Scientist: The target is a response regulator from the Terrabacteria group, with a CheY-like receiver domain and a winged-helix DNA-binding domain, though this sequence may be just one domain. The binder is an antibody Fv.

Target: MTKPMKYRDLVRLLKNAGFVFAREGKGDHEVWEHPELSRPVILTQTREISPAVTRIALKAIEQLSKNA

Starting design: VH: EVQLVESGAEVKKPGASVKVSCKASGYTFTDYNMHWVRQAPGQRLEWMGWIIIEIGLTKYSQKFQDRVTITRDTSASTAYMELSSLRSEDTAIYYCARLHPTIERSGGYYNTLYLAYWGQGTLVTVSS VL: QSALTQPASVSGSPGQSITISCTGTSSDIGANNYVSWFQQHPGKAPKLMLYDVSNRASGVSSRFSGSKSGNTASLTISGLQAEDEADYYCSSLINGPTFVFGGGTKLTVL

Predicted structure:
Amino acid sequence: MTKPMKYRDLVRLLKNAGFVFAREGKGDHEVWEHPELSRPVILTQTREISPAVTRIALKAIEQLSKNA
Amino acid sequence: EVQLVESGAEVKKPGASVKVSCKASGYTFTDYNMHWVRQAPGQRLEWMGWIIIEIGLTKYSQKFQDRVTITRDTSASTAYMELSSLRSEDTAIYYCARLHPTIERSGGYYNTLYLAYWGQGTLVTVSS
Amino acid sequence: QSALTQPASVSGSPGQSITISCTGTSSDIGANNYVSWFQQHPGKAPKLMLYDVSNRASGVSSRFSGSKSGNTASLTISGLQAEDEADYYCSSLINGPTFVFGGGTKLTVL
Repeated sequence: MTKPMKYRDLVRLLKNAGFVFAREGKGDHEVWEHPELSRPVILTQTREISPAVTRIALKAIEQLSKNA
Repeated sequence: EVQLVESGAEVKKPGASVKVSCKASGYTFTDYNMHWVRQAPGQRLEWMGWIIIEIGLTKYSQKFQDRVTITRDTSASTAYMELSSLRSEDTAIYYCARLHPTIERSGGYYNTLYLAYWGQGTLVTVSS
Repeated sequence: QSALTQPASVSGSPGQSITISCTGTSSDIGANNYVSWFQQHPGKAPKLMLYDVSNRASGVSSRFSGSKSGNTASLTISGLQAEDEADYYCSSLINGPTFVFGGGTKLTVL
């Protein structure tokens, strides 16, 4: 089971993987994009990111290794 | 203080493999990527790949992807680069280097990203 | 993998100023300001001199300065000294955090 992550830690991973903050979305959402991926990662502006969102983000990061 | 200490020089025959280690100290090892860069005699620096230490995920240069494997041992604060099927053209100094990323919540990359810390280099000589 | 273009060599006399160019494309140097310059003396690891085009790394002399215009970045060394004789490499970030390097410039101080 994917554990929740702090926003700060997950953003650090996204940046380390080459994601770029693209824009703010509706409400408290953020859009993070990677030039090698077609789907963005959507985060909530909260201190702790839910397990579900964390899992989606980690899978997007993992896909970058497979796209090599 | 941030330090990256690499394993000692190696001499290999064509077709063998080499595994270079890079022991990190002075920072939280899992927070930063580790990069590997090589330099053949009289040649430019060549980026080989990186690893996201926290999760073990790697990305390799297209030139090396068939032969390079980058790993880490978080309990030992050590990264590794293994290059297989060695040829004489692989004779080079192999460096580990740490990126200095910043955390930012804004559009695009406008914080600094650079290879600030380098190991001392590991000479790998491939000869028959 | 693309490479950034640098002159193979540059020379100058003590006290003079010299400039080393680093030309890339709109996909690297033209796309962002993550341009770094490294100095490398024989047998030594590269040493970071400048980052973000023009920011000096800690302890680097104000004689080193940097700029960028379009797809070309420049390193300028004023008041040349014998110790500045080294190889100089530029780098740029592409498809982050993937780096591309220039071919290097040998600086000779005559």

How does it sit on the target?

Colleague: Nothing here has been made or tested, so every structure and outcome is a prediction. Numbering is sequential along each chain, with HC for heavy and LC for light.

In CDR-H1, HC Asp31 forms a salt bridge with target Arg12, and both HC Asp31 and HC Asn33 hydrogen-bond to target Asn16. In CDR-H2, HC Glu54 and HC Lys59 pair with target Arg12 and Glu36 respectively, while HC Leu57 lies against target Ile61, Glu62 and Ser65. CDR-H3 reaches target Tyr7, Lys15 and Glu30, and CDR-L3 meets target Gly18 and Glu36.

Scientist: Does HC p.Thr102Arg give stronger binding than the starting design?

Colleague: No, predicted binding weakens sharply. This CDR-H3 threonine makes a backbone hydrogen bond to target Lys15, and with arginine the complex cannot be placed reliably. A long, positive side chain may be unwelcome beside that lysine.

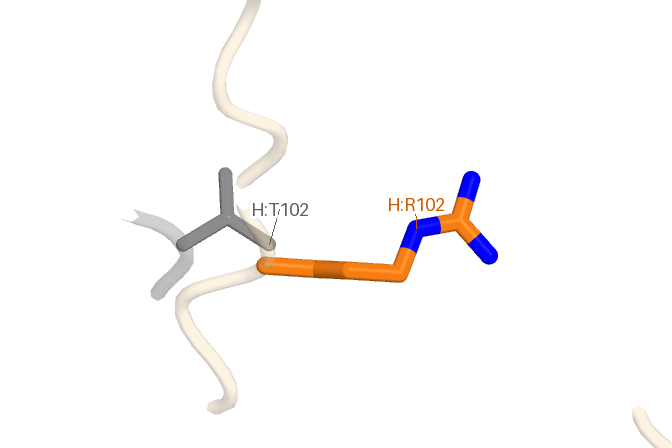
HC p.Thr102Arg is overlaid on the earlier pose, old side chain gray and new orange, with no target residue (blue in close-ups) near enough to draw. Only one of the repeated predictions is pictured each time, with dashes for its possible hydrogen bonds; some don't hold up in repeat predictions, and the text doesn't count them.

Scientist: I'm worried HC p.Glu54Ser might wreck binding. Should I be?

Colleague: Yes, binding is predicted to worsen greatly. Glutamate pairs with target Arg12 and rests against target Leu13, whereas the serine candidate has no dependable pose. Serine may be too short to cover this patch of helix.

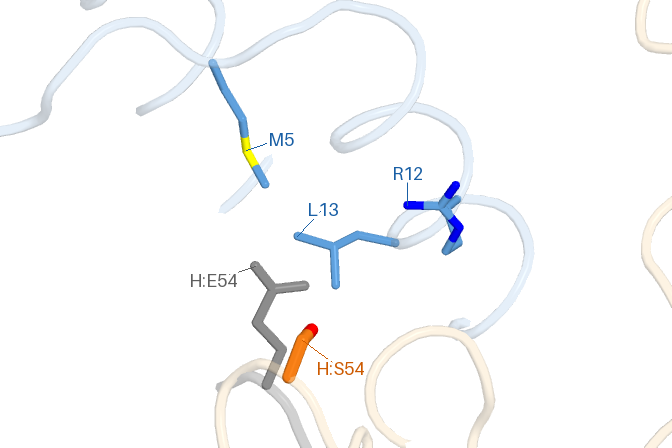
HC p.Glu54Ser is shown with target Met5, Arg12 and Leu13.

Scientist: Can you tell me whether HC p.Glu104Tyr damages the interface?

Colleague: Yes, predicted binding suffers badly. This CDR-H3 glutamate has no lasting target contact, and the tyrosine candidate's placement is uncertain, so the contacts don't explain the loss.

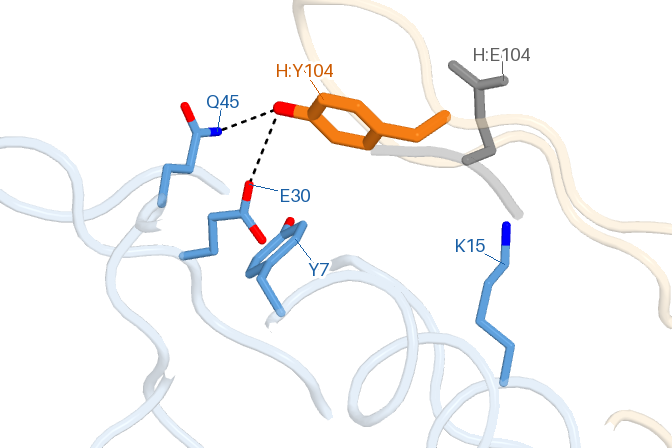
HC p.Glu104Tyr is shown with target Tyr7, Lys15, Glu30 and Gln45.

Scientist: What does HC p.Lys59Leu do to binding?

Colleague: It greatly weakens predicted binding, and no convincing pose emerges. Leucine cannot reproduce lysine's salt bridge to target Glu36, so the loss of charge or reach may be responsible.

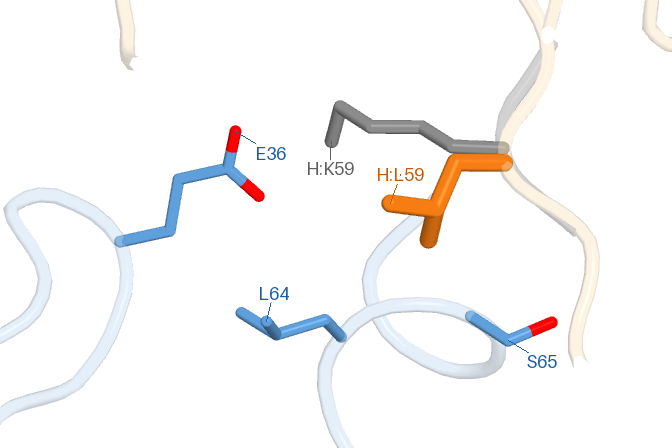
HC p.Lys59Leu is overlaid on the earlier pose beside target Glu36, Leu64 and Ser65.

Scientist: Explain whether HC p.Asp31Tyr gains or loses affinity.

Colleague: It gains predicted affinity and becomes the running best. Tyrosine gives up the salt bridge to target Arg12 but still lies against that residue and keeps the backbone hydrogen bond to target Asn16. An aromatic face can suit arginine's flat, charged group, which may more than repay the lost pairing.

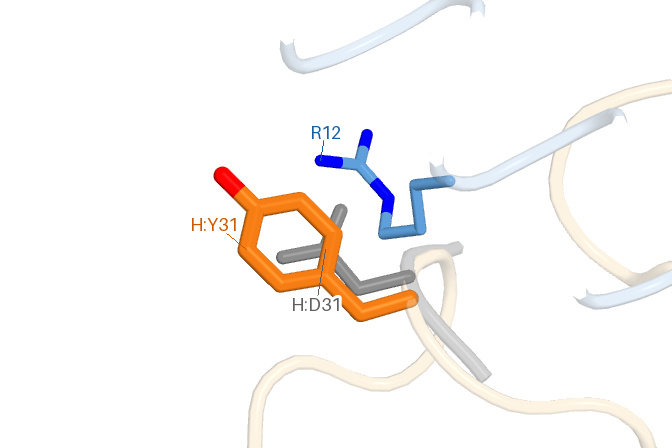
HC p.Asp31Tyr is shown with target Arg12.

Scientist: Does HC p.Tyr109Phe bind more strongly than the running best?

Colleague: No, computed binding is about equal, so tyrosine stays. It has no steady contact from its place in CDR-H3, and phenylalanine only grazes target Lys15. The hydroxyl seems to matter little in this pose.

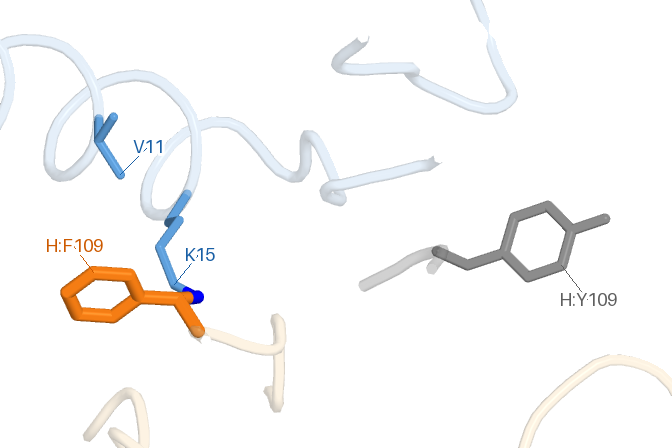
HC p.Tyr109Phe is shown with target Val11 and Lys15, the old binder overlaid on the new pose.

Scientist: Should I worry that LC p.Pro97Leu might ruin binding?

Colleague: No, it is expected to enhance binding, and it is carried forward. In the running best, this CDR-L3 proline only brushes target Ala17, while leucine settles against it, a plausible hydrophobic match.

The pose also shifts. HC Trp50 and HC Lys59 meet target Ser65, and HC Asn111 hydrogen-bonds to the backbone of target Lys15. Meanwhile HC Ile52 leaves target Ala17, and HC Lys59 loses its salt bridge. The gain may therefore extend beyond leucine's own contact.

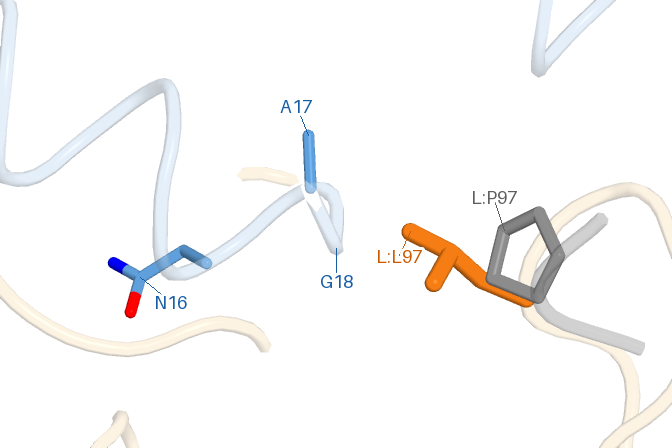
LC p.Pro97Leu is shown with target Asn16, Ala17 and Gly18, the old binder overlaid on the new pose.

Scientist: Can you say whether HC p.Tyr31Val harms the interface?

Colleague: Yes, modelled binding suffers severely. Valine keeps tyrosine's contacts with target Arg12 and Asn16, while HC Asn111 trades its bond to target Lys15 for contact with target Val20. A small, branched side chain may cover the arginine less well than a ring.

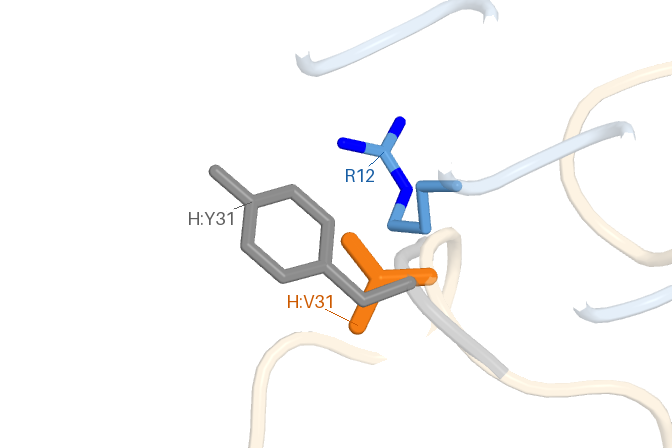
HC p.Tyr31Val is shown with target Arg12.

Scientist: What does HC p.Gly107Arg do to binding?

Colleague: Nothing notable; predicted binding holds steady, and glycine stays. This CDR-H3 position goes from no stable contact to skimming target Phe21, which HC Arg105 now meets too. HC Asn111 again exchanges its bond to target Lys15 for contact with target Val20, so the changes may cancel.

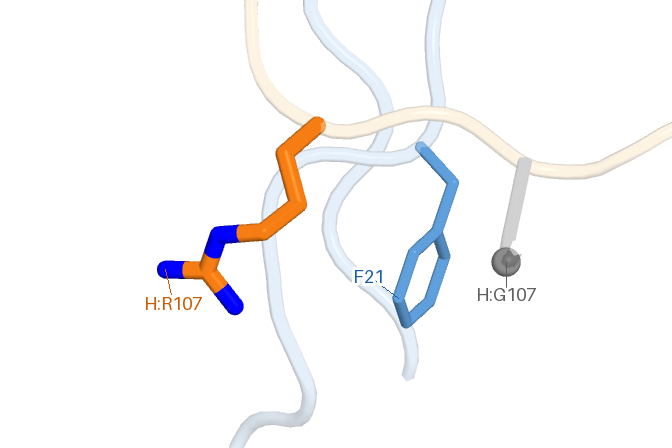
HC p.Gly107Arg is shown with target Phe21, the old binder overlaid on the new pose.

Scientist: Explain whether HC p.Glu104Asp gains or loses affinity.

Colleague: Neither; predicted affinity is conserved, and glutamate stays. It just reaches target Lys15 in this pose, while the shorter aspartate keeps the charge without a steady contact. That light touch appears dispensable.

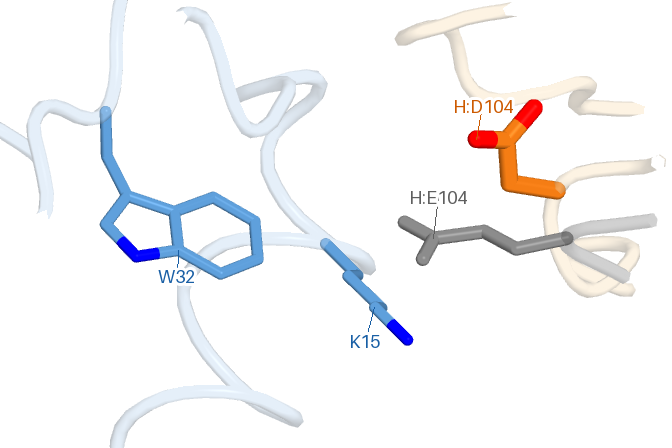
HC p.Glu104Asp is shown with target Lys15 and Trp32.

Scientist: Does HC p.Gly107Asp bring stronger binding?

Colleague: No, modelled binding roughly matches the running best, which stands. Neither residue engages the target consistently, so the added charge probably finds no partner.

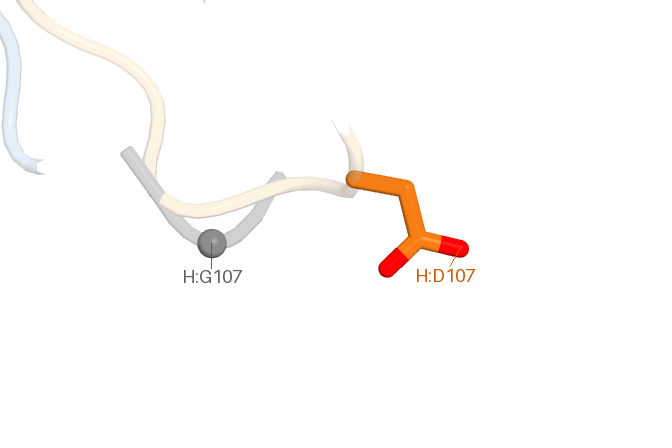
HC p.Gly107Asp is shown with the old binder overlaid on the new pose and no target residue near enough to draw.

Scientist: I'm worried HC p.Glu54Leu might spoil binding. Should I be?

Colleague: No, it is predicted to leave binding much the same, and it isn't adopted. Leucine keeps the contact with target Leu13, dropping both the salt bridge to target Arg12 and a like-charge approach to target Asp9. Those may offset each other. Given serine's result on the starting design, I infer that bulk matters more here than charge.

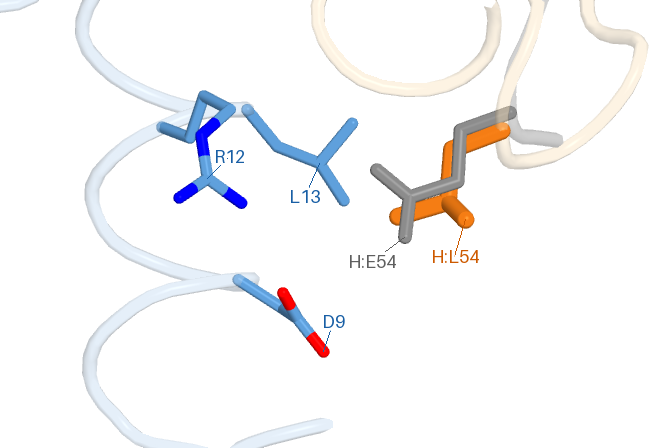
HC p.Glu54Leu is shown with target Asp9, Arg12 and Leu13.

Scientist: Could you tell me whether LC p.Asn95His damages the interface?

Colleague: No, binding is expected to hold, and asparagine stays. Both polar side chains lie against target Glu36 from CDR-L3, apparently doing the same job.

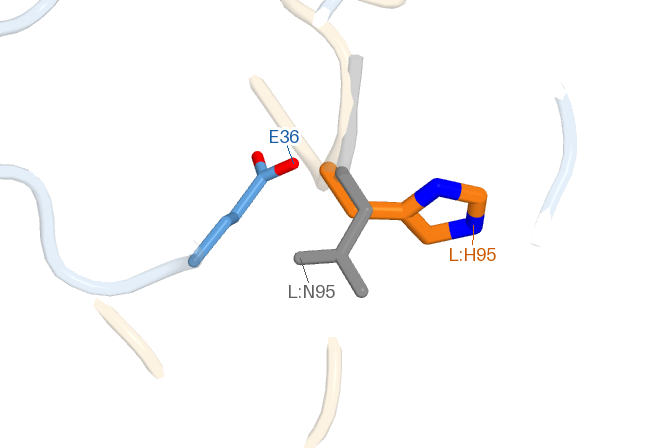
LC p.Asn95His is shown with target Glu36.

Scientist: How does HC p.Tyr109Trp affect binding?

Colleague: Predicted binding hardly moves, so tyrosine remains. It now rests on target Ala22, whereas tryptophan rests on target Phe21. The larger ring seems to exchange one contact for a comparable one.

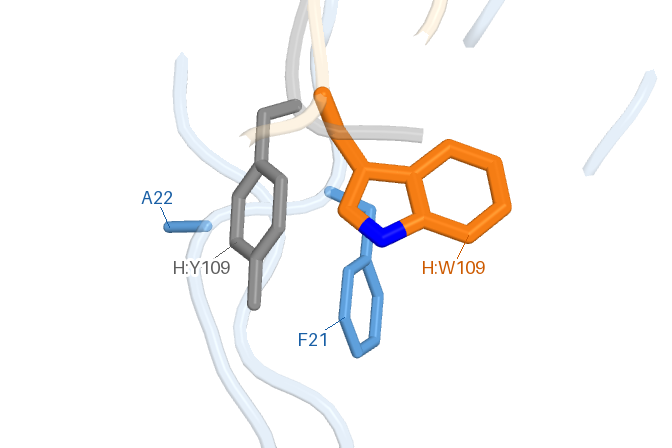
HC p.Tyr109Trp is shown with target Phe21 and Ala22.

Scientist: Does HC p.Thr102Asp gain or lose affinity against the running best?

Colleague: Neither; computed affinity is conserved, and threonine stays. It only glances off target Lys15 in this pose, and aspartate holds no contact. Compared with arginine on the starting design, a small acidic residue seems easier to accommodate.

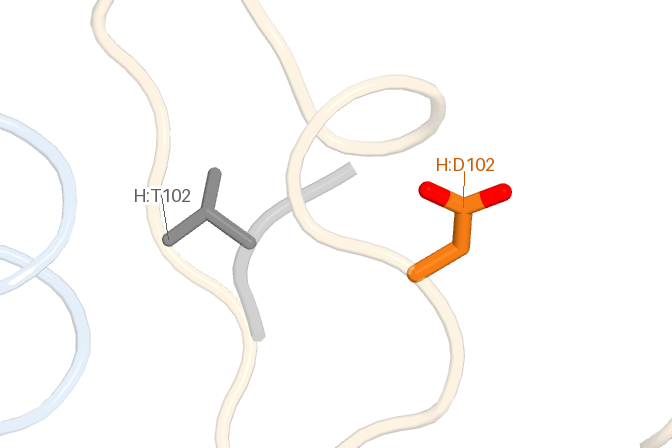
HC p.Thr102Asp is shown with the old binder overlaid on the new pose and no target residue near enough to draw.

Scientist: Does LC p.Leu97Tyr produce stronger binding?

Colleague: No, predicted binding weakens greatly. Leucine sits against target Ala17, but tyrosine lies against target His34 and Glu36, hydrogen-bonding to the latter. The pose shifts, so that HC Ile52 meets target Asn16 and Ala17 and HC Lys59 regains its salt bridge. However, HC Trp50 and HC Lys59 leave target Ser65, and LC Gly96 loses a backbone hydrogen bond to target Glu36. The ring may not fit where leucine does, and the new contacts apparently don't compensate.

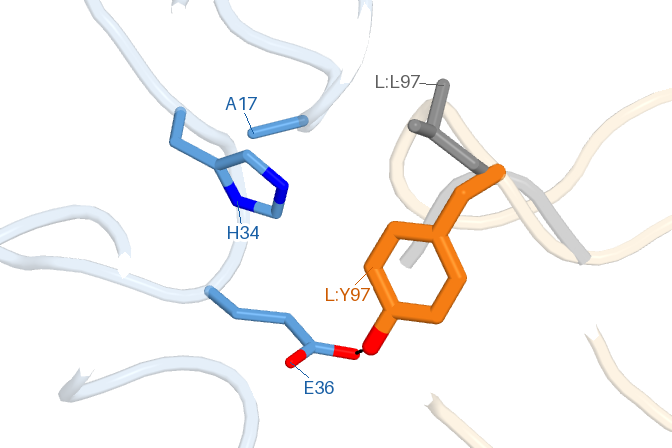
LC p.Leu97Tyr is shown with target Ala17, His34 and Glu36, the old binder overlaid on the new pose.

Scientist: Should I be concerned that HC p.Asn33Ser might wreck binding?

Colleague: No, it is predicted to enhance binding, and it joins the running best. Serine keeps asparagine's hydrogen bond to the backbone of target Asn16, adds one through its own backbone, and nestles against that residue. Its smaller size may let CDR-H1 approach more closely.

The pose moves too, which may contribute. HC Trp50 switches from target Ser65 to Leu64, HC Ile52 returns to target Ala17, and HC Lys59 leaves target Ser65 and pairs with target Glu36. HC Asn111 loses its bond to target Lys15.

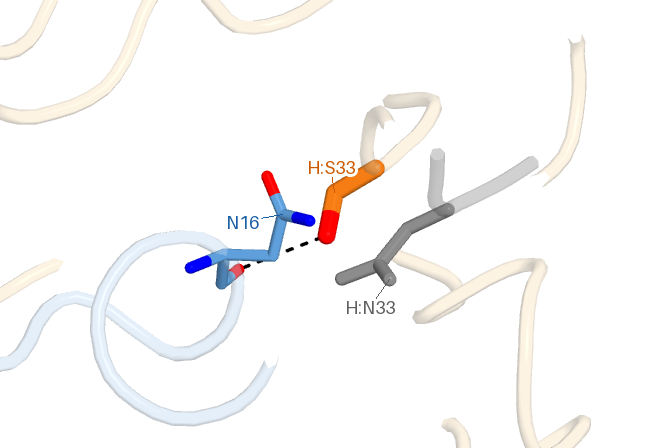
HC p.Asn33Ser is shown with target Asn16.

Scientist: Can you tell me whether HC p.Asn111Gly hurts the interface?

Colleague: Yes, predicted binding suffers heavily, so asparagine stays. This CDR-H3 residue now lies along target Val20 and Phe21 and hydrogen-bonds to the latter's backbone, whereas glycine merely grazes target Lys15. HC Ser33 also loses its bond to the backbone of target Asn16, and HC Trp50 and HC Lys59 lose contacts with target Leu64. The amide may anchor the loop to the target's strand and so steady the wider interface.

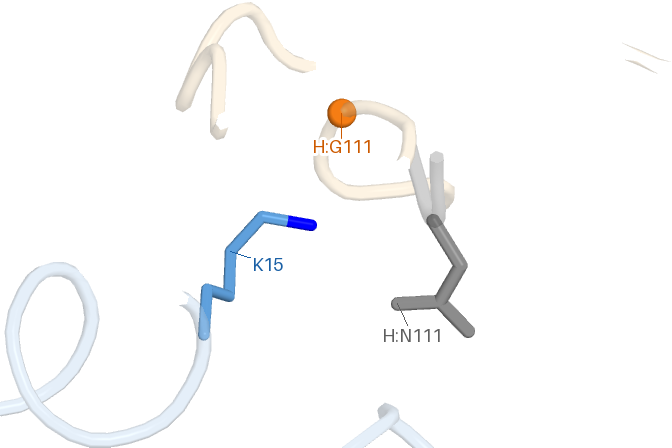
HC p.Asn111Gly is shown with target Lys15, the old binder overlaid on the new pose.

Scientist: Which candidate is best overall?

Colleague: The one with the replacements HC p.Asp31Tyr + HC p.Asn33Ser + LC p.Pro97Leu. Its predicted binding is far better than the starting design's, and its interface is modelled with confidence.

Final design: VH: EVQLVESGAEVKKPGASVKVSCKASGYTFTYYSMHWVRQAPGQRLEWMGWIIIEIGLTKYSQKFQDRVTITRDTSASTAYMELSSLRSEDTAIYYCARLHPTIERSGGYYNTLYLAYWGQGTLVTVSS VL: QSALTQPASVSGSPGQSITISCTGTSSDIGANNYVSWFQQHPGKAPKLMLYDVSNRASGVSSRFSGSKSGNTASLTISGLQAEDEADYYCSSLINGLTFVFGGGTKLTVL

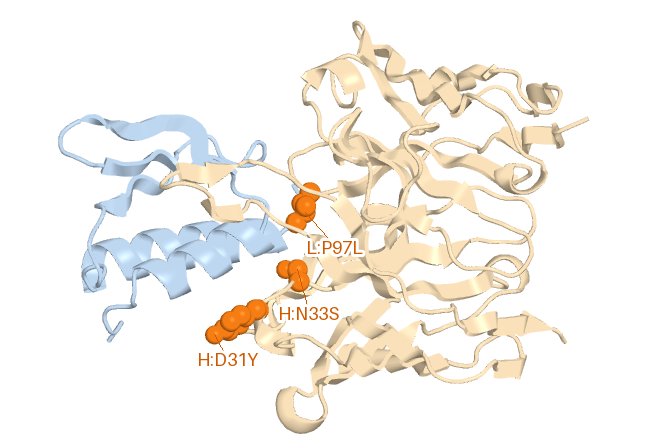
The final complex shows the target in pale blue and the binder in pale orange, with side chains that differ from the start as orange spheres.

Scientist: What does this target want from a binder?

Colleague: The predictions favor a close fit along the target helix from Arg12 to Ala17. That means an aromatic ring at HC 31 against target Arg12, a small polar residue at HC 33 against target Asn16, and leucine at LC 97 against target Ala17. HC 54 appears to need enough bulk to reach target Leu13, which glutamate and leucine both supply.

Around that helix, they favor keeping HC Lys59 near target Glu36 and Leu64, and HC Asn111 against target Val20 and Phe21. In the final model, HC Leu57 also covers target Ile61, Glu62 and Ser65, and HC Tyr109 meets target Tyr7, Val11, Phe21 and Trp32, though no candidate isolates the value of those contacts.

They disfavor valine at HC 31, serine at HC 54, leucine at HC 59, arginine at HC 102, glycine at HC 111, and tyrosine at HC 104 or LC 97. Adding charge at HC 107, exchanging rings at HC 109 or placing histidine at LC 95 brings no clear predicted gain.